Researcher: The target is the S1 motif domain of small ribosomal subunit protein bS1 from Rhodopseudomonas palustris: NEKVFGVIFNQVKGGFTVDLDGAVAFLPRSQVDIRPIRDVAPLMNNSQPFQILKMDRRRGNIVVSRR

The starting nanobody, numbered sequentially along its chain, is: QVQLQESGGGLVQAGGSLRLSCAASGNVLKRYMMGWYRQAPGKERELVASILVSDIGKYADSVKGRFTISRDNAKNTVYLQMNSLKPEDTAVYYCAALYYGYDEDLGRLVPENAYWGQGTQVTVSS

Co-folded model of the target and the binder:
């Protein structure tokens, strides 16, 4: 339920990487929007709100959603 | 291909300062996690500082408050300002650009590829 701001900065296998104020997080491709998105270029390099889906403090593992 | 070239290393007395530079080819700084690593003789290479597109640096505990990572996108260059240097900071310092992938078995992002510079020696005398 938490929303945080981040910047999508790279496309990787299975999704995207997001910079959450210096922490790297994973954005699964299915979590970009409720609808399929064909062109993600307009979404990149801009600060946007994300919802945290998973945060494992012990492993530094963060997964976010933009839906 | 990503090419990285470090400069700025040298010999300095304890308490002194050095500024390392890493010139990169292409538009690497926008798509990779950029970092500085170091390796002392007989030790494993360790992450010293890293920076992402938000320009917020992350640091190893051993260097917090003394080292500052920064970048200049116009010059495609990453810097490491090292202040209050100690003999234990003596090492070869490497610039790196890391490409991350998601590992479903581990459930986390992992570095899949890394590009490394040739390294620059930093020696801190007591």
């Amino acid at each position: 339920n938490e929303k945080v701001f981040g910047v999508i900065f790279n496309q990787v296998k299975g999704g995207f990487t997001v910079d959450l104020d210096g922490a790297v997080a994973f954005l699964p491709r299915s979590q970009v929007d409720i609808r399929p998105i064909r062109d993600v270029a307009p979404l990149m390099n801009n600060s946007q709100p994300f919802q945290i889906l998973k945060m494992d403090r012990r492993r530094g593992n963060i997964v976010v959603s933009r839906r | 291909q990503v090419q990285l070239q470090e400069s700025g290393g040298g010999l300095v007395q304890a308490g002194g300062s050095l500024r390392l530079s890493c010139a990169a080819s292409g538009n690497v700084l926008k798509r990779y996690m950029m970092g500085w690593y170091r390796q002392a003789p007989g030790k494993e290479r360790e992450l010293v500082a890293s920076i992402l597109v938000s320009d917020i640096g992350k640091y190893a505990d051993s260097v917090k408050g003394r080292f500052t990572i920064s970048r200049d996108n116009a010059k495609n260059t990453v810097y490491l300002q090292m202040n209050s240097l100690k003999p234990e900071d003596t090492a070869v310092y490497y610039c790196a650009a890391l490409y991350y992938g998601y590992d479903e078995d581990l459930g986390r992002l992992v570095p899949e590829n890394a590009y490394w510079g040739q390294g620059t020696q930093v020696t801190v005398s007591s």

Modeller: Every structure here, and every gain, loss or lack of change, is computed rather than measured.

Researcher: The first mutant combines L52F and I56V in CDR2 with Y102K in CDR3. L52 lies against the target's F9, D19, G22 and V24, I56 against D21, and Y102 against F26. What happens?

Modeller: Predicted affinity rises, and this becomes the parent sequence. F52 keeps the target's D19, G22 and V24 but leaves F9, V56 adds G22, and K102 still meets F26. The binder's K30 and R31 gain hydrogen bonds to target N45, and K58 to the G22 backbone, while Y99 loses its bond to Q11. A flat ring may suit the surface around G22, but no mutation can take sole credit.

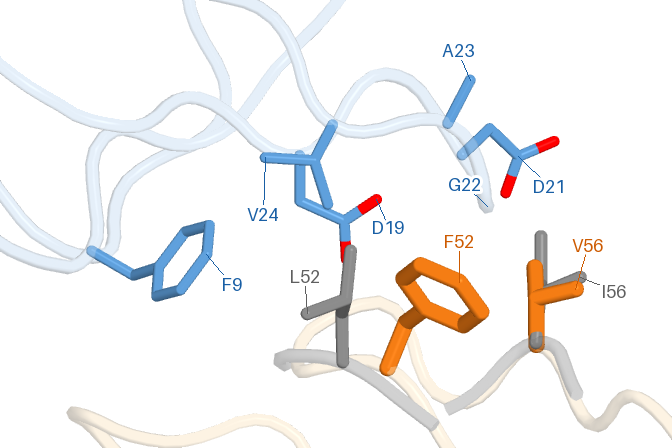
L52F and I56V near target F9, D19, D21, G22 and V24, with old side chains gray, new ones orange and target residues blue. Each close-up shows one of several predicted models, with close polar atoms joined by dashes; a bond that most other predictions lack is treated as absent in the text.

Researcher: In CDR2, S54 hydrogen-bonds to target D19 through both backbone and side chain. What about S54Y?

Modeller: It is predicted to be severely damaging, and no reliable binding pose emerges. Tyrosine's hydroxyl probably sits too far out to replace serine's, and its ring may crowd the site.

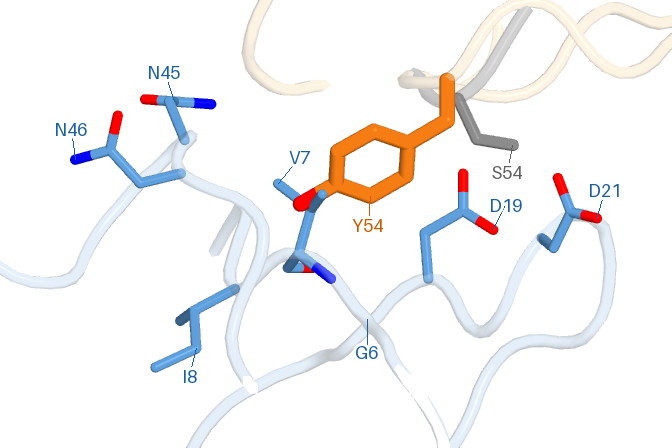
S54Y laid onto the parent's pose, near target V7, D19 and D21.

Researcher: Y32 in CDR1 only grazes target F9 and N10, while L109 in CDR3 rests on V12, T17, A25 and F26. How do Y32F and L109F fare together?

Modeller: Predicted affinity falls sharply, leaving the binder's placement uncertain. A rigid ring may fit poorly where leucine nestles, although losing the binder's Y32 hydroxyl could also matter.

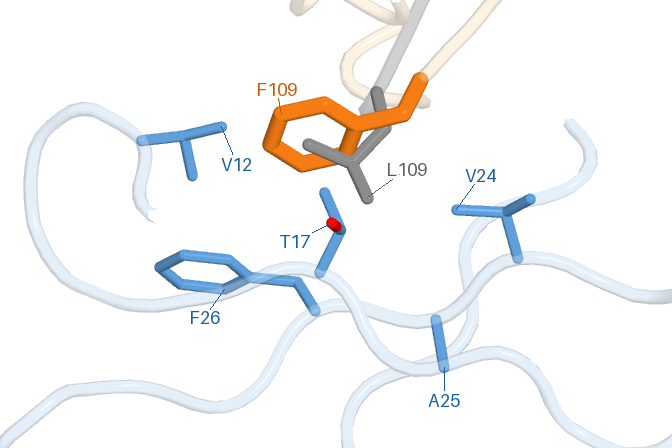
L109F beside target V12, T17, V24, A25 and F26.

Researcher: Suppose we combine F52H, S54Y and V56E, where the parent touches target D19, G22 and V24, bonds to D19, and touches D21 and G22, respectively?

Modeller: The set is predicted to be highly damaging, with no convincing complex. S54Y is harmful alone, so the others cannot be judged, though glutamate near the target's acidic D21 could add repulsion.

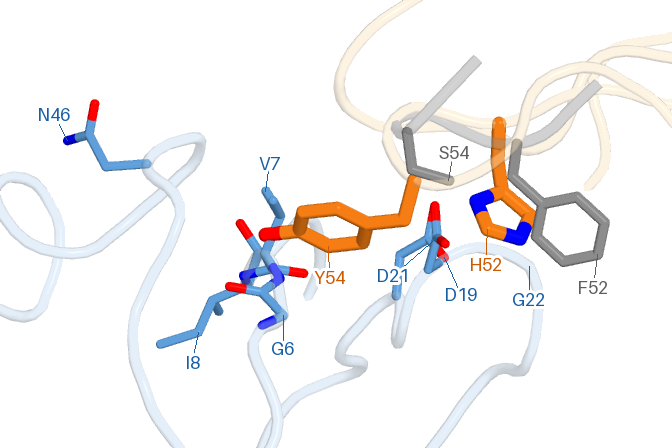
F52H and S54Y laid onto the parent's pose, near target V7, D19, D21 and G22.

Researcher: Next to F52, V53 contacts target V7, F9 and D19, with a backbone hydrogen bond to D19. What do F52Y and V53N do?

Modeller: They bring a steep fall in predicted affinity, and the pose is unresolved. Both add polar groups, which may be costly to bury against the target's nonpolar V7, F9 and V24.

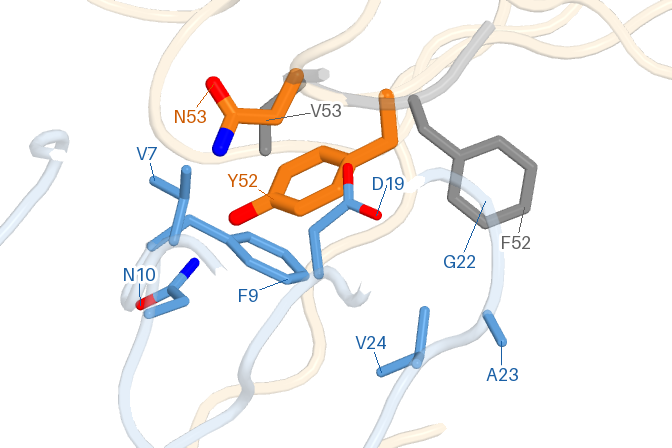
F52Y and V53N laid onto the parent's pose, near target V7, F9, D19 and V24.

Researcher: P111 in CDR3 has no lasting contact with the target. Does P111I matter?

Modeller: It is predicted to be advantageous and joins the parent sequence. Isoleucine makes no steady contact either, so contacts do not explain the gain. Replacing proline might let the loop settle differently.

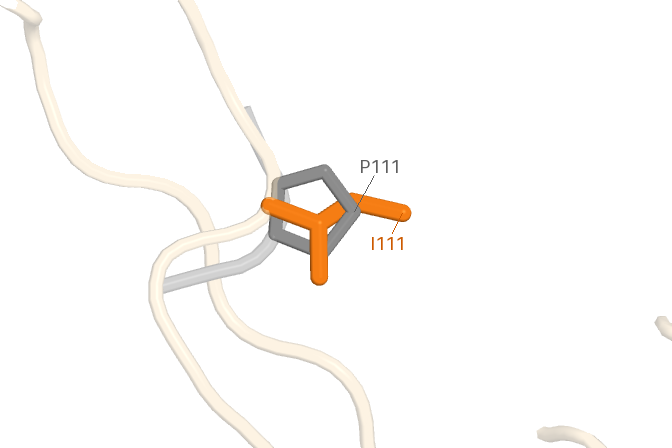
P111I, with no target residue close enough to show.

Researcher: With I111 in place, S54 still bonds to target D19. How does S54Y do here?

Modeller: Predicted affinity again falls steeply, without a dependable pose. The CDR3 change apparently does nothing to accommodate a ring beside D19.

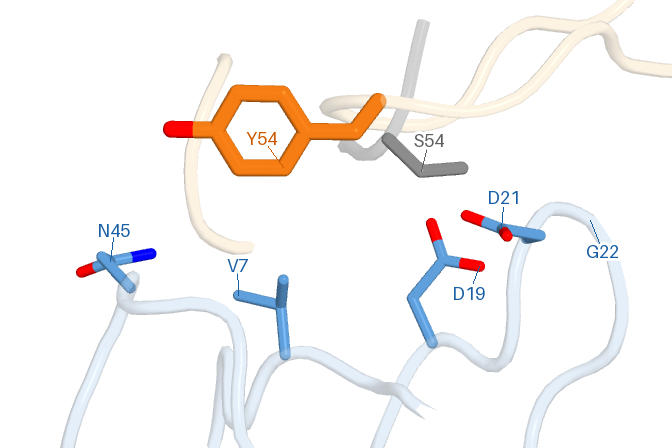
S54Y laid onto the parent's pose, near target V7, D19, D21 and G22.

Researcher: M33 in CDR1 makes no consistent target contact. What about M33V?

Modeller: Predicted affinity rises, so V33 is carried forward. It packs against target F9, while the binder's V53 regains V7, L109 regains V24, and the G107 backbone bonds to N61 again. A compact, branched side chain may let the surfaces close together.

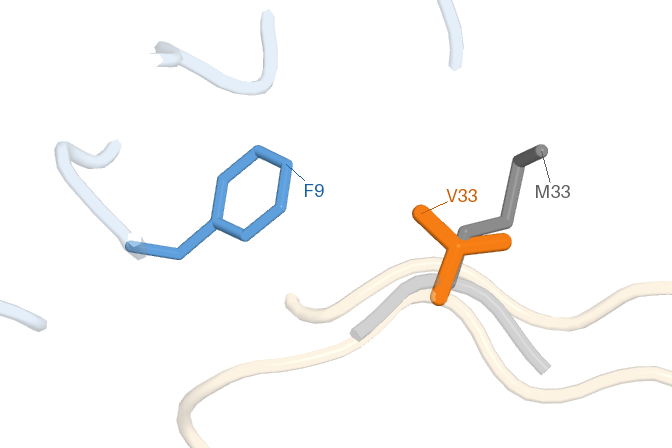
M33V beside target F9.

Researcher: Y99 in CDR3 has no steady partner on the target at this point. And Y99H?

Modeller: It is predicted to be tolerated, and the parent sequence stays. Histidine finds no partner either, which may explain the indifference.

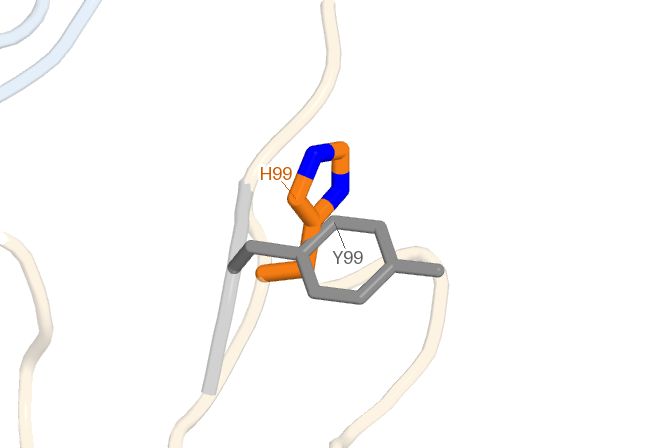
Y99H, with no target residue near enough to draw.

Researcher: D105, also in CDR3, lacks a stable contact too. What if D105N removes its charge?

Modeller: Predicted affinity is essentially unchanged, so D105 remains. Asparagine also stays unengaged, suggesting this charge matters little.

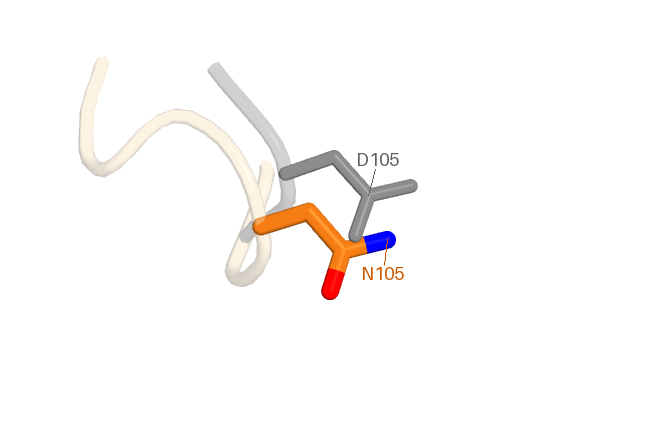
D105N, with no target residue in drawing range.

Researcher: Now D105A at that position comes with R108N, whose arginine leans on target R59 and N61. What is the effect?

Modeller: The pair is predicted to be tolerated but is not kept. A105 has no steady contact, and N108 only brushes R59 and N61, so the arginine's packing seems dispensable.

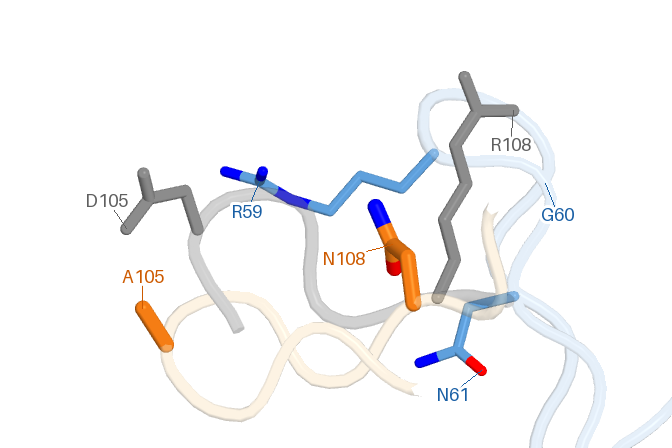
R108N and D105A, with target R59, G60 and N61.

Researcher: K30 in CDR1 hydrogen-bonds to target N45 through its backbone. How about K30N?

Modeller: Predicted affinity holds level, and the parent keeps K30. Asparagine retains the bond and adds packing against N45. A backbone bond plausibly depends little on the side chain.

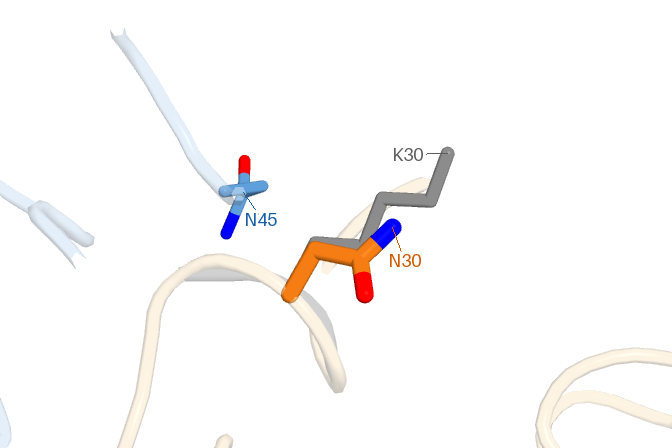
K30N beside target N45.

Researcher: F52L and K102Y restore the starting residues at both positions. F52 currently covers target D19, G22 and V24, and K102 touches F26. What follows?

Modeller: The reversal is predicted to be strongly damaging. L52 keeps those contacts and adds A23, and Y102 still meets F26. Elsewhere, the binder's K58 loses packing on G22 and L109 on V12, while R31 gains packing on N10 and S54 a bond to G22. These shifts hardly explain so large a drop, but at least one of F52 and K102 evidently matters.

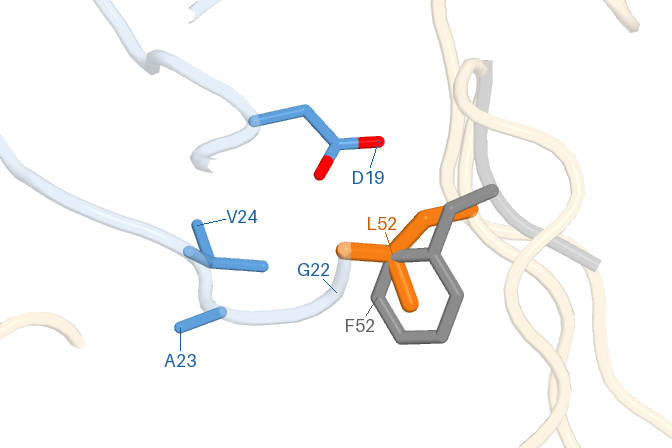
F52L among target D19, G22, A23 and V24.

Researcher: In CDR3, Y100 rests on target V24 and the G107 backbone bonds to N61. What about Y100E with G107S?

Modeller: Predicted affinity falls a long way, and no trustworthy pose remains. Glutamate puts charge by a nonpolar residue, and serine may disfavor a backbone shape that glycine allows. Either could be responsible.

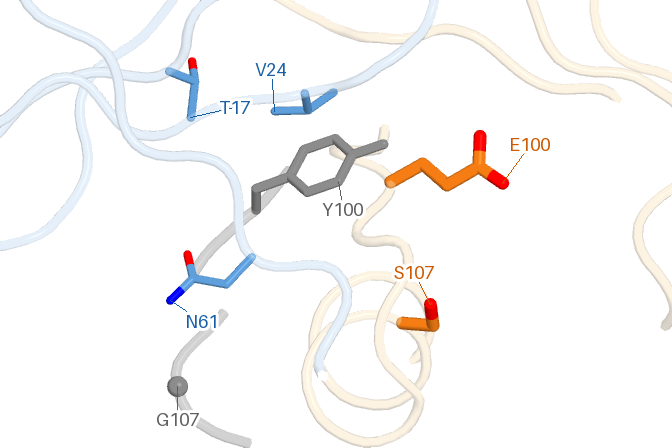
Y100E and G107S laid onto the parent's pose, near target T17, V24 and N61.

Researcher: Consider Y32K, S54T and G107A. Y32 skims target F9 and N10, S54 bonds to D19, and G107 to N61. How does that fare?

Modeller: This mutant is predicted to be very damaging, with its docking left uncertain. Losing the binder's Y32 ring or G107 flexibility could disturb the loops, but the mutations cannot be separated here.

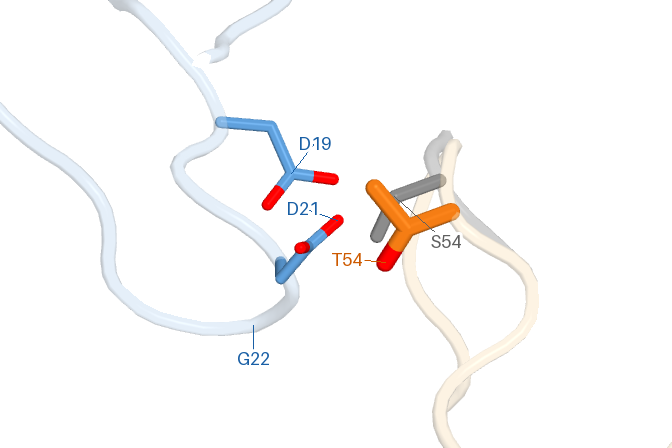
S54T laid onto the parent's pose, near target D19, D21 and G22.

Researcher: What about F52L with S54R, replacing the ring over target D19, G22 and V24 and the serine bonded to D19?

Modeller: Predicted affinity falls heavily, and no pose is well supported. Arginine might seem to suit the target's acidic D19 and D21, but may be too long here. F52L could also contribute.

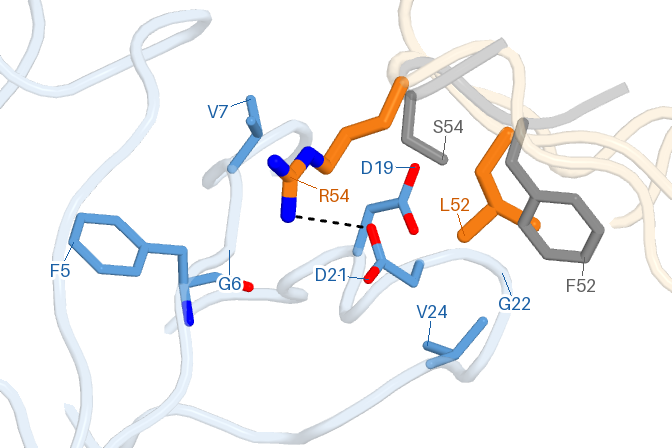
S54R and F52L near target V7, D19, D21, G22 and V24.

Researcher: And F52N alone, at that same contact with target D19, G22 and V24?

Modeller: It is predicted to be severely damaging. Asparagine touches and hydrogen-bonds to D19 but gives up G22 and V24, and the binder's V53 loses its backbone bond to D19. The new bond apparently cannot replace the ring's broad coverage.

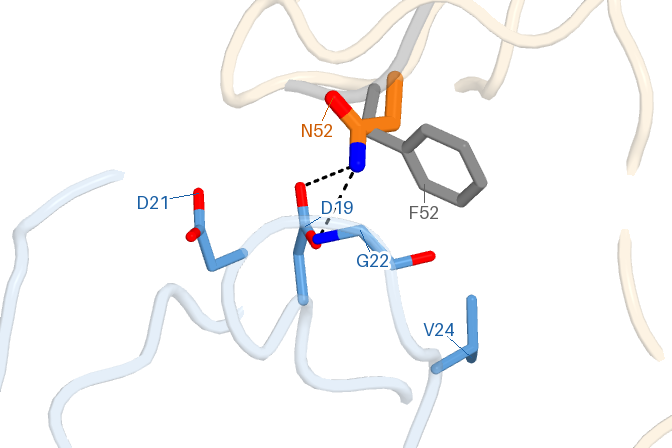
F52N near target D19, D21, G22 and V24.

Researcher: S54T now comes with A114I in CDR3. S54 bonds to target D19, and A114 has no regular contact. What is the result?

Modeller: The pair is predicted to be advantageous and enters the parent sequence. T54 preserves the bonds to D19 and packs against target V7, D19 and D21, while the binder's R31 gains packing on N10. I114 makes no steady contact. Threonine plausibly helps by adding a methyl while keeping the hydroxyl close, though A114I may share the credit. The earlier loss with S54T therefore probably involved Y32K or G107A.

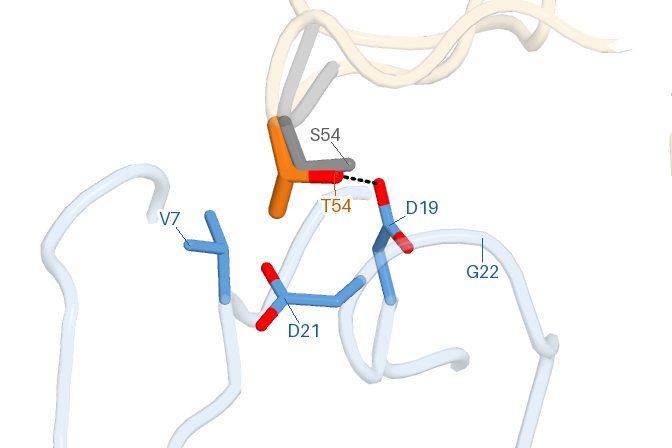
S54T beside target V7, D19, D21 and G22.

Researcher: Which design is best overall?

Modeller: That last mutant, predicted to bind far better than the start, with a confidently modelled interface. It carries M33V, L52F, S54T, I56V, Y102K, P111I and A114I: QVQLQESGGGLVQAGGSLRLSCAASGNVLKRYVMGWYRQAPGKERELVASIFVTDVGKYADSVKGRFTISRDNAKNTVYLQMNSLKPEDTAVYYCAALYYGKDEDLGRLVIENIYWGQGTQVTVSS

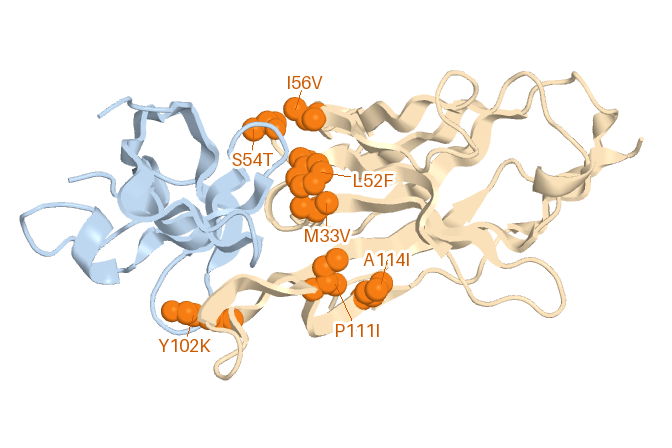
The final complex, with the target pale blue, the binder pale orange and the changed side chains as orange spheres.

Researcher: What does this target want from a binder?

Modeller: The predictions favor a close CDR2 fit around target D19: phenylalanine at binder position 52 over G22 and V24, valine at 53 against V7 and F9, and a small hydroxyl side chain at 54. The binder's V33 adds packing on F9, and V56 on D21 and G22.

In CDR3, they favor keeping Y100 on target V24, K102 on F26, G107 bonded to N61, and L109 across V12, T17 and V24 to F26, although these were only changed in combinations. Isoleucine at 111 helps without steady contact. The final model also has the binder's E104 forming a salt bridge with K13 and Y99 bonding to Q11 again, while positions 30, 99, 105 and 108 tolerate the replacements tried.

The predictions argue against bulky residues at binder position 54 and polar replacements at 52, and suggest caution with V53N or any change to Y32 or G107.